The surface that this nanobody covers is mainly a helix near the C-terminus of its target, a DUF559 domain-containing protein from Pseudomonadota. The helix presents small and aliphatic side chains, and it is flanked by a strand bearing aromatic residues and by a proline-rich loop.

Target sequence: MALRFRGPSPRTTARARRLRREATPAEKRLWNQIKDRRLAGHKFVRQVPIGPYFTDFVCREARLVVEVDGGQHCESAHDLRRDAFLRAEGFEVLRFWNVDIFGAMDGVLTAILARLPPTGEV

Starting nanobody: EVQLVESGGGLVQPGGSLTLSCAASGSSFSTYAVAWYRQAPGKKRELVAGIGPRGYTNYADSVKGRFTISRDNAKNSVYLQMNSLRAEDTAVYYCAVAEGGGRLKFHWGQGTLVTVSS

Here is the predicted structure of the unmutated complex.
Amino acid sequence: MALRFRGPSPRTTARARRLRREATPAEKRLWNQIKDRRLAGHKFVRQVPIGPYFTDFVCREARLVVEVDGGQHCESAHDLRRDAFLRAEGFEVLRFWNVDIFGAMDGVLTAILARLPPTGEV
Amino acid sequence: EVQLVESGGGLVQPGGSLTLSCAASGSSFSTYAVAWYRQAPGKKRELVAGIGPRGYTNYADSVKGRFTISRDNAKNSVYLQMNSLRAEDTAVYYCAVAEGGGRLKFHWGQGTLVTVSS
């Protein structure tokens, strides 16, 4: 079997709840569009630990991580290592800038949807 | 710059069928995600169907089983086959393309009107 994430532990779950209380406005706006299977029936979960990294949004069935970034460029060595780790774990990483979340949400959702395989029964 | 032209809209009776087409100009069409959106008067625009560069398709619940999206990269075109049309499908239908993940590129077409009425 492929390497699995560590599932939520009691400590990880409590930490995730605290982190959700600190979500940025852009993260809240995107979450409102994709929560509760609103994007074509796909399930997203927020603030998900994968290895040593917490991720903004994950669709586990599609192995897709979606990240919201406040900067106009995101080429830090940490981001490169993080993305390389996530890809080695079998995830695709899509990163969107805050300006796109606030000004081009339909495009953000279109790009996300394009990476999602069809769900089974709705 | 990508230019998108929708066609195929018109007046159709309930239960009827239409095929919408979206022709794109420019290079790299095969790398784009393409979606159909619709907007009825006085309503918010909604996603209808999407198709990714690898051929993944996704549909709004309201159209599953009735609508089929497809693409023809050789013709730089995407199609929406609409069957079993209902009055609630009346709207202006827009084609949109996205290429992104970081620096988003997103373009709308001008729209084509579909009216479903007796």

All structures and outcomes here are computed, so every verdict on binding is a prediction from a modeled interface, not a measurement. Numbering runs sequentially along each chain and follows no antibody scheme. Substitutions are always in the binder, and each candidate is built from, and compared with, the best design so far, called the reference.

The first candidate changes N to L at position 58, in CDR2. The asparagine touches target A40 and L113, and hydrogen bonds to target H42 and the backbone of L113 and L116. Predicted affinity falls sharply, and the start remains the reference. No reliable pose emerges, but leucine cannot make those side-chain hydrogen bonds, which may matter in this background.

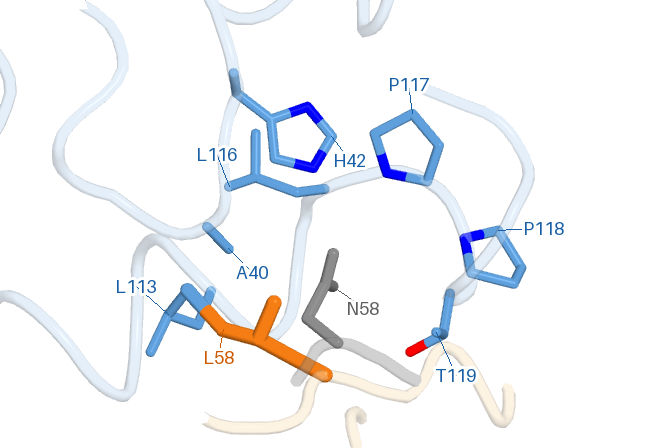
N to L at position 58 near target H42, L113 and L116, with the old side chain gray, the new one orange and target residues blue. Throughout, dashed lines are the polar contacts of just the one model drawn; the discussion ignores those that don't recur across predictions.

The same N to L at position 58 now comes with Y to V at position 56, where the CDR2 tyrosine lies along target R115 through P118. The pair is predicted to be advantageous and becomes the reference. The binder shifts, setting its V56 against target L113, P117 and P118, and its L58 against target L39 and L113. Since leucine alone fares badly, the smaller residue at 56 probably permits a pose in which nonpolar packing at 58 pays off.

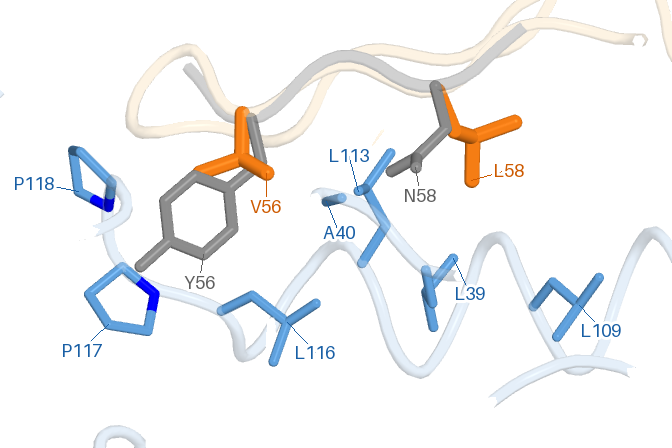
Y to V at position 56 and N to L at position 58 near target L39, L113 and P117, with the old binder superposed on the new pose.

Next is L to V at position 58, shortening the side chain that reaches target L39 and L113. This is predicted to be very damaging. The binder cannot be placed with confidence; valine may be too short to bridge the two target leucines.

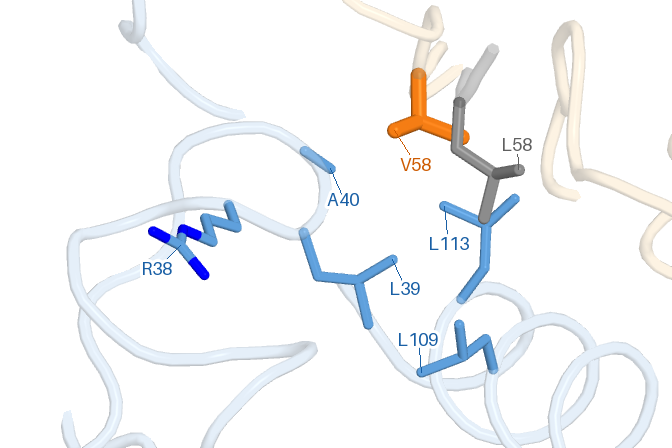
L to V at position 58, with target L39, L109 and L113.

Another candidate combines V to N at position 56 with L to I at position 104, in CDR3. The valine touches target L113, P117 and P118, while the leucine sits among target F96, D100, G107 and V108. Predicted affinity falls. The asparagine adds hydrogen bonds to target L116, P117 and T119, and the isoleucine keeps the leucine's partners. Burying a polar group or altering the branching could carry a cost, but the two cannot be separated here.

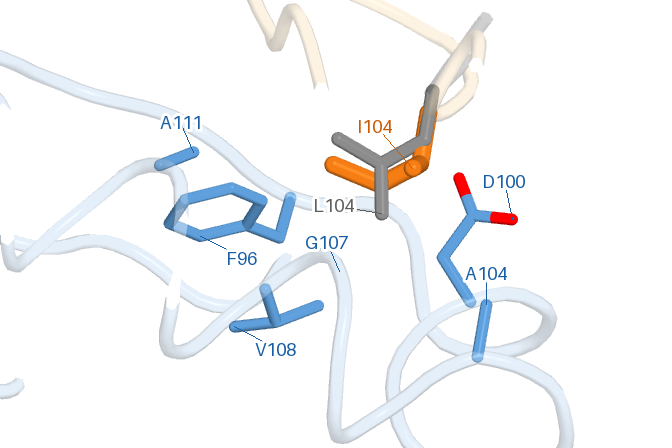
L to I at position 104, with target F96, D100, G107 and V108.

R to Y at position 103 replaces a CDR3 arginine that rests on target W97 and V99 and forms a salt bridge with target D100. The substitution is predicted to be harmful. Tyrosine only grazes W97, so the likely cost is the loss of both the charge pair and the packing around it.

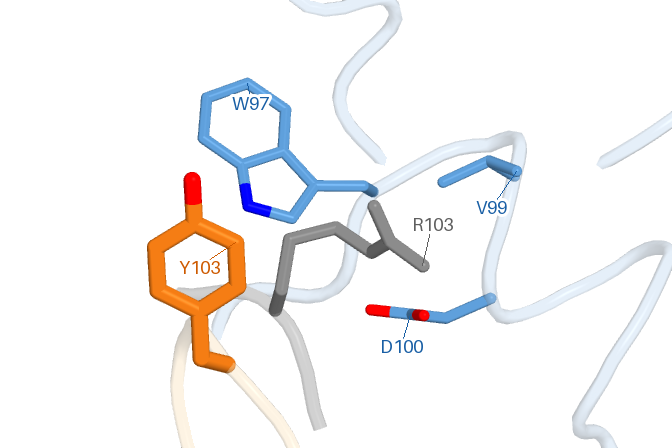
R to Y at position 103, with target W97, V99 and D100.

R to Y at position 103 is then paired with L to I at position 104, changing two neighbors that both contact target D100. Here predicted affinity falls steeply, and no dependable pose is found. The drop exceeds that for tyrosine alone, suggesting that isoleucine adds a penalty of its own.

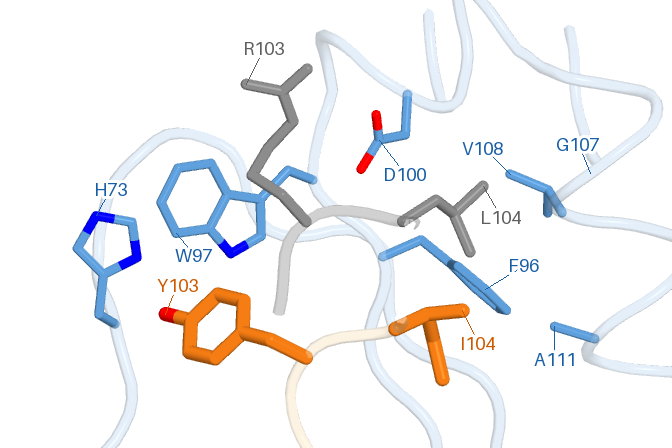
R to Y at position 103 and L to I at position 104, overlaid on the earlier pose near target F96, W97 and D100.

G to E at position 50 comes together with R to K at position 103. The CDR2 glycine has only glancing contact with target L113, and the arginine pairs with target D100. The combination is predicted to be severely damaging, and its pose is uncertain. Lysine keeps the charge but has a shorter reach, while glutamate would bring a charge near a nonpolar patch; either could be responsible.

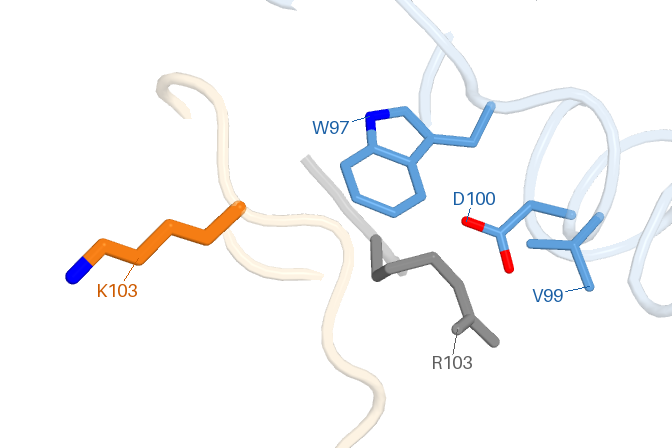
R to K at position 103, overlaid on the earlier pose near target W97, V99 and D100.

G to M at position 102 gives a side chain to a CDR3 residue that lightly brushes target R95, W97 and D100. A large fall in predicted affinity follows. With no trustworthy pose, one can only infer that the loop needs glycine's small size or flexibility beside the target strand.

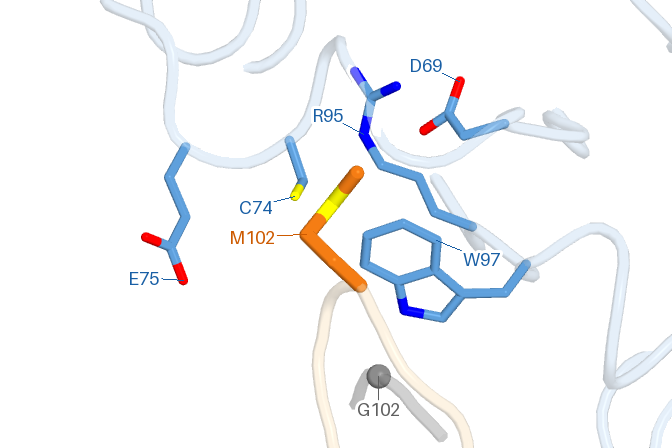
G to M at position 102, with target D69, R95 and W97.

Two side chains shrink with V to S at position 56 and L to V at position 104. The old residues meet target P117 and P118 at one end of the site and target F96 and V108 at the other. This is predicted to be very harmful, and the model settles on no convincing complex. Reduced nonpolar packing at either end is a plausible cause.

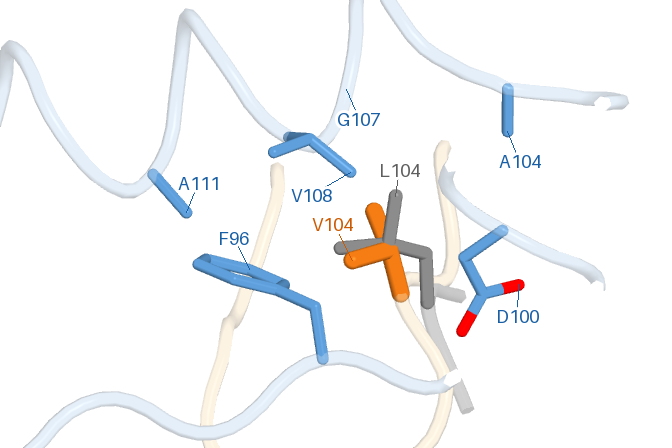
L to V at position 104, with target F96, D100 and V108.

L to P at position 104 replaces a residue that both packs by target F96 and hydrogen bonds through its backbone to target D100. Predicted affinity falls. The binder moves, the proline meets target L94, F96 and A111, and binder R103 gains a salt bridge to target D69 while losing its packing on target V99 and D100. Proline has no backbone NH, which may explain why the hydrogen bond disappears.

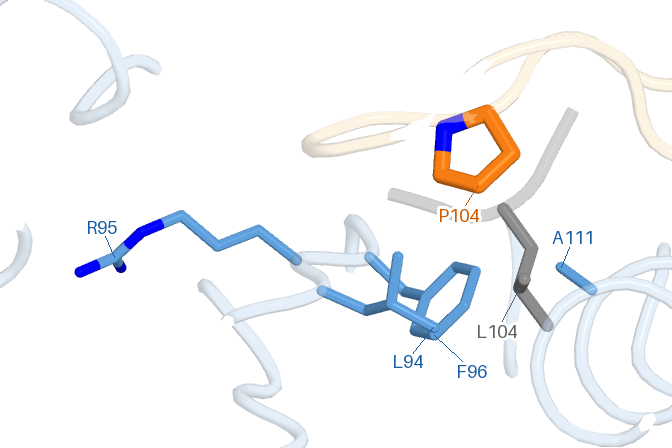
L to P at position 104 near target L94, F96 and A111, with the old binder superposed on the new pose.

F to Y at position 106 adds a hydroxyl to a CDR3 ring lying against target A104 and G107. Predicted affinity rises, and this candidate takes over as the reference. Tyrosine keeps both contacts and hydrogen bonds to the backbone of G107. That bond is a reasonable explanation, although binder L47 loses a backbone hydrogen bond to target D106.

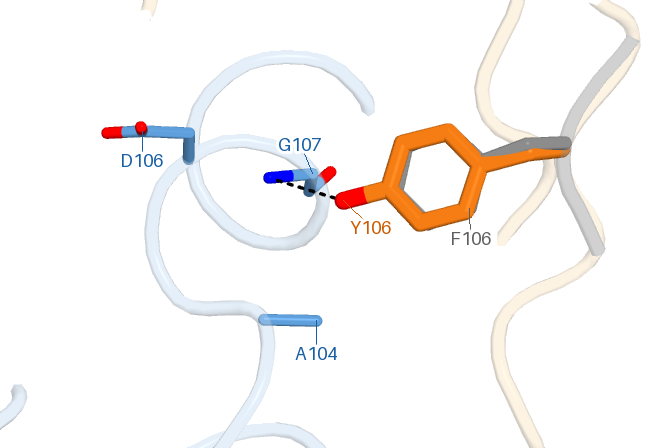
F to Y at position 106, with target A104, D106 and G107.

In CDR1, A to S at position 33 alters a small residue facing target T110 and A114. The substitution is predicted to be tolerated, with about no change, and the reference keeps alanine. Serine retains the packing and hydrogen bonds to the backbone of both residues, perhaps just repaying the cost of taking its hydroxyl out of water.

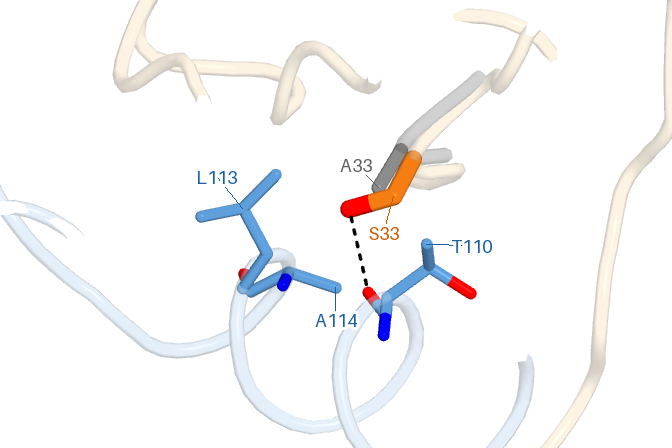
A to S at position 33, with target T110, L113 and A114.

P to V at position 53 exchanges a CDR2 proline that leans on target A114. Predicted affinity falls a long way. Valine scarcely reaches A114, and the proline ring may also be needed to hold the loop in shape.

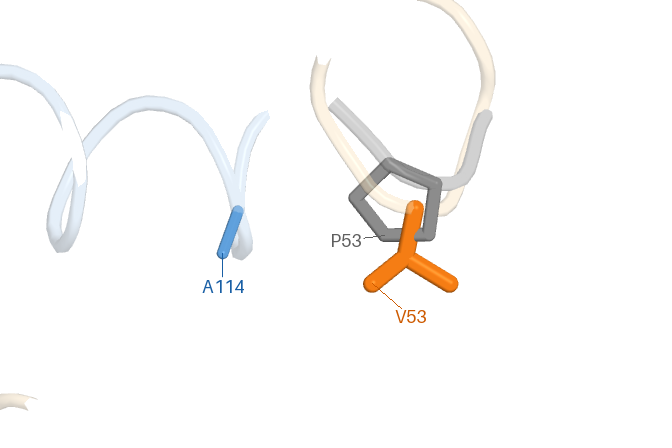
P to V at position 53, with target A114.

Nearby, I to M at position 51 changes a residue in only marginal contact with target L113. It is predicted to be highly damaging, leaving no credible pose. The contacts do not explain this; the isoleucine may support CDR2 from within the nanobody.

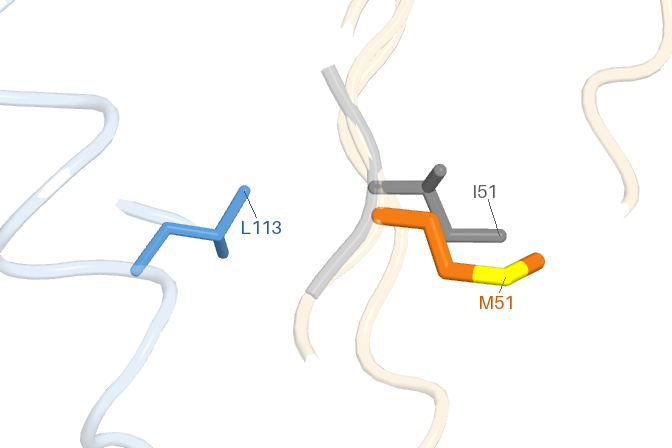
I to M at position 51, with target L113.

A to N at position 35 enlarges a CDR1 residue that just reaches target T110. The prediction is a steep fall in affinity. Asparagine both packs against T110 and hydrogen bonds to it, so the contacts alone would suggest the opposite. Crowding or burial of the amide may outweigh the bond.

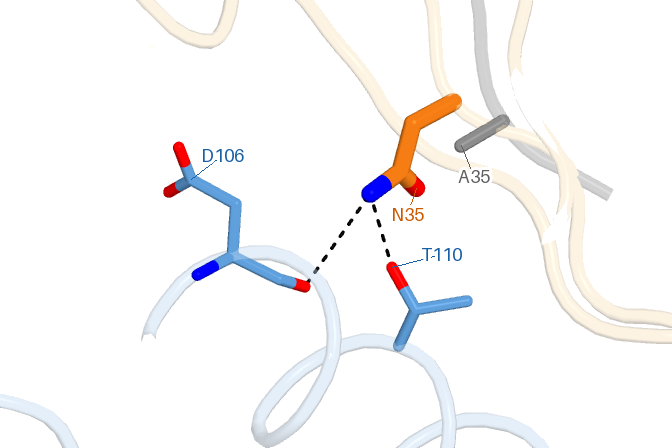
A to N at position 35, with target D106 and T110.

A to V at position 98 adds two methyl groups to a CDR3 residue resting on target G107. This is predicted to be helpful and is carried forward in the new reference. Valine reaches target T110 as well, and binder L58 gains target L109, suggesting a snugger fit on the helix. The gain comes even though binder V56 loses target L113, and binder Y106 loses both its contact with target A104 and its hydrogen bond.

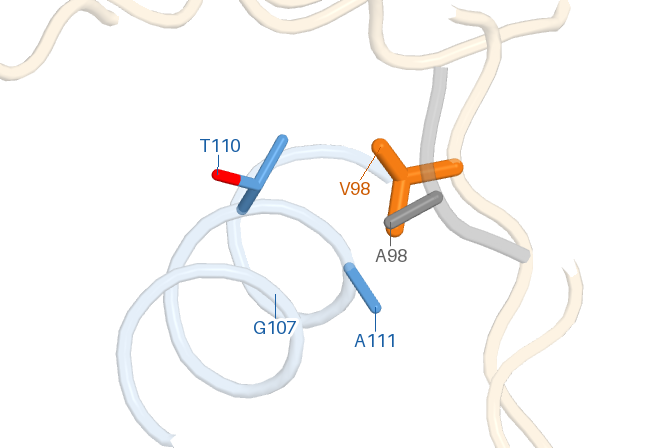
A to V at position 98, with target G107, T110 and A111.

R to P at position 103 and L to P at position 104 together replace the residues that hold target D100 by a salt bridge and a backbone hydrogen bond. Predicted affinity falls heavily. Both interactions vanish, as does the backbone pairing of binder G102 with target R95. The prolines still touch target W97 and F96, but probably stiffen the loop in an unsuitable shape.

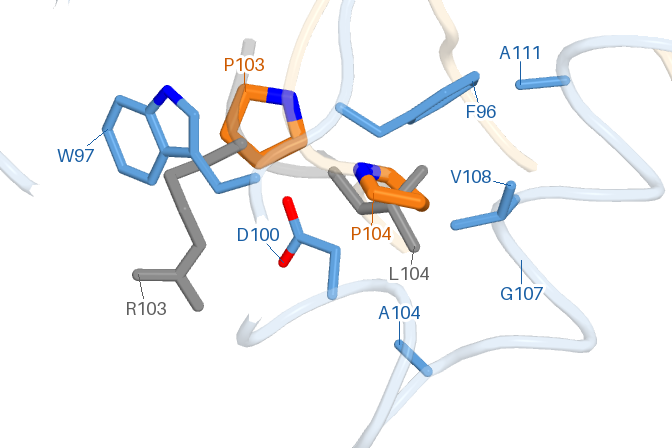
R to P at position 103 and L to P at position 104, with target F96, W97 and D100.

R to F at position 54 is combined with G to I at position 102. The CDR2 arginine lies on target P117 and P118, and the glycine pairs with the backbone of target R95. Together they are predicted to be very harmful. Phenylalanine keeps only P118, while isoleucine trades R95 for packing and a backbone hydrogen bond with target W97. This fits a preference for glycine at 102, though position 54 may share the blame.

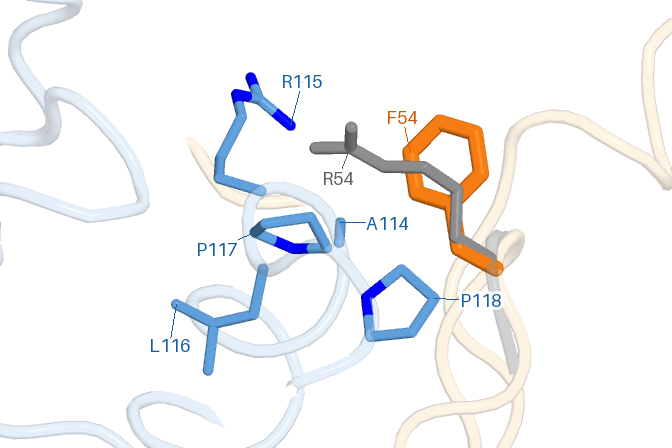
R to F at position 54, with target A114, P117 and P118.

G to P at position 50 and G to A at position 52 fill out two CDR2 glycines that hardly contact target L113. The pair is predicted to be damaging. Both new residues pack against L113, with proline also reaching target T110 and alanine target A114. However, binder A33 loses T110 and binder L58 loses target L109, so the added bulk may disturb the existing fit.

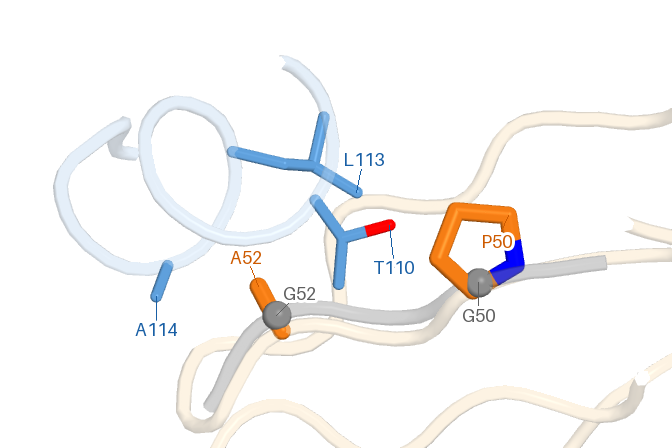
G to P at position 50 and G to A at position 52, with target T110, L113 and A114.

The best design overall carries Y to V at position 56, N to L at position 58, A to V at position 98 and F to Y at position 106. Its predicted affinity ranks far above that of the start, and its interface is modeled with confidence.

Final sequence: EVQLVESGGGLVQPGGSLTLSCAASGSSFSTYAVAWYRQAPGKKRELVAGIGPRGVTLYADSVKGRFTISRDNAKNSVYLQMNSLRAEDTAVYYCAVVEGGGRLKYHWGQGTLVTVSS

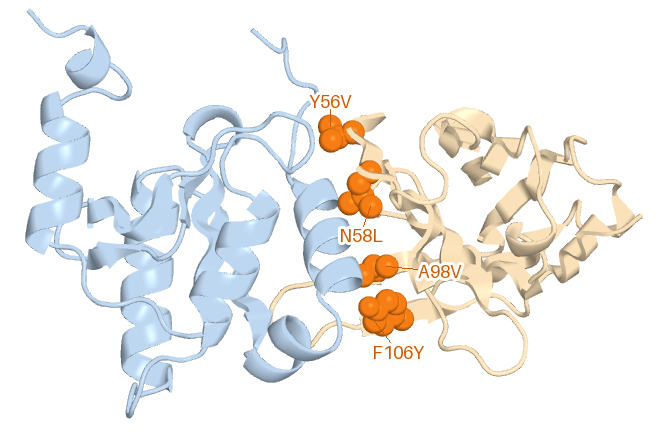
The whole final complex, with the target pale blue, the binder pale orange and the side chains that differ from the start as orange spheres.

Against this target, the predictions favor compact nonpolar side chains along the helix and the loop after it. Binder V98 covers target G107 and T110, alanine or serine at position 33 faces target T110 and A114, and binder P53 also meets A114. Binder V56 and L58 are favored as a pair, with the valine on target L116 and P117 and the leucine on target L109 and L113. Tyrosine is preferred to phenylalanine at position 106, although its hydrogen bond does not persist.

On the strand side, the predictions favor glycine at position 102 for backbone pairing with target R95, arginine at 103 for the salt bridge to target D100, and leucine at 104 against target F96 and V108. They argue against proline or other replacements in this stretch, against shortening the leucine at 58, and against disturbing binder I51 or P53. Added bulk at position 35, or at 50 and 52 together, is also disfavored: an extra contact or hydrogen bond does not by itself raise predicted affinity.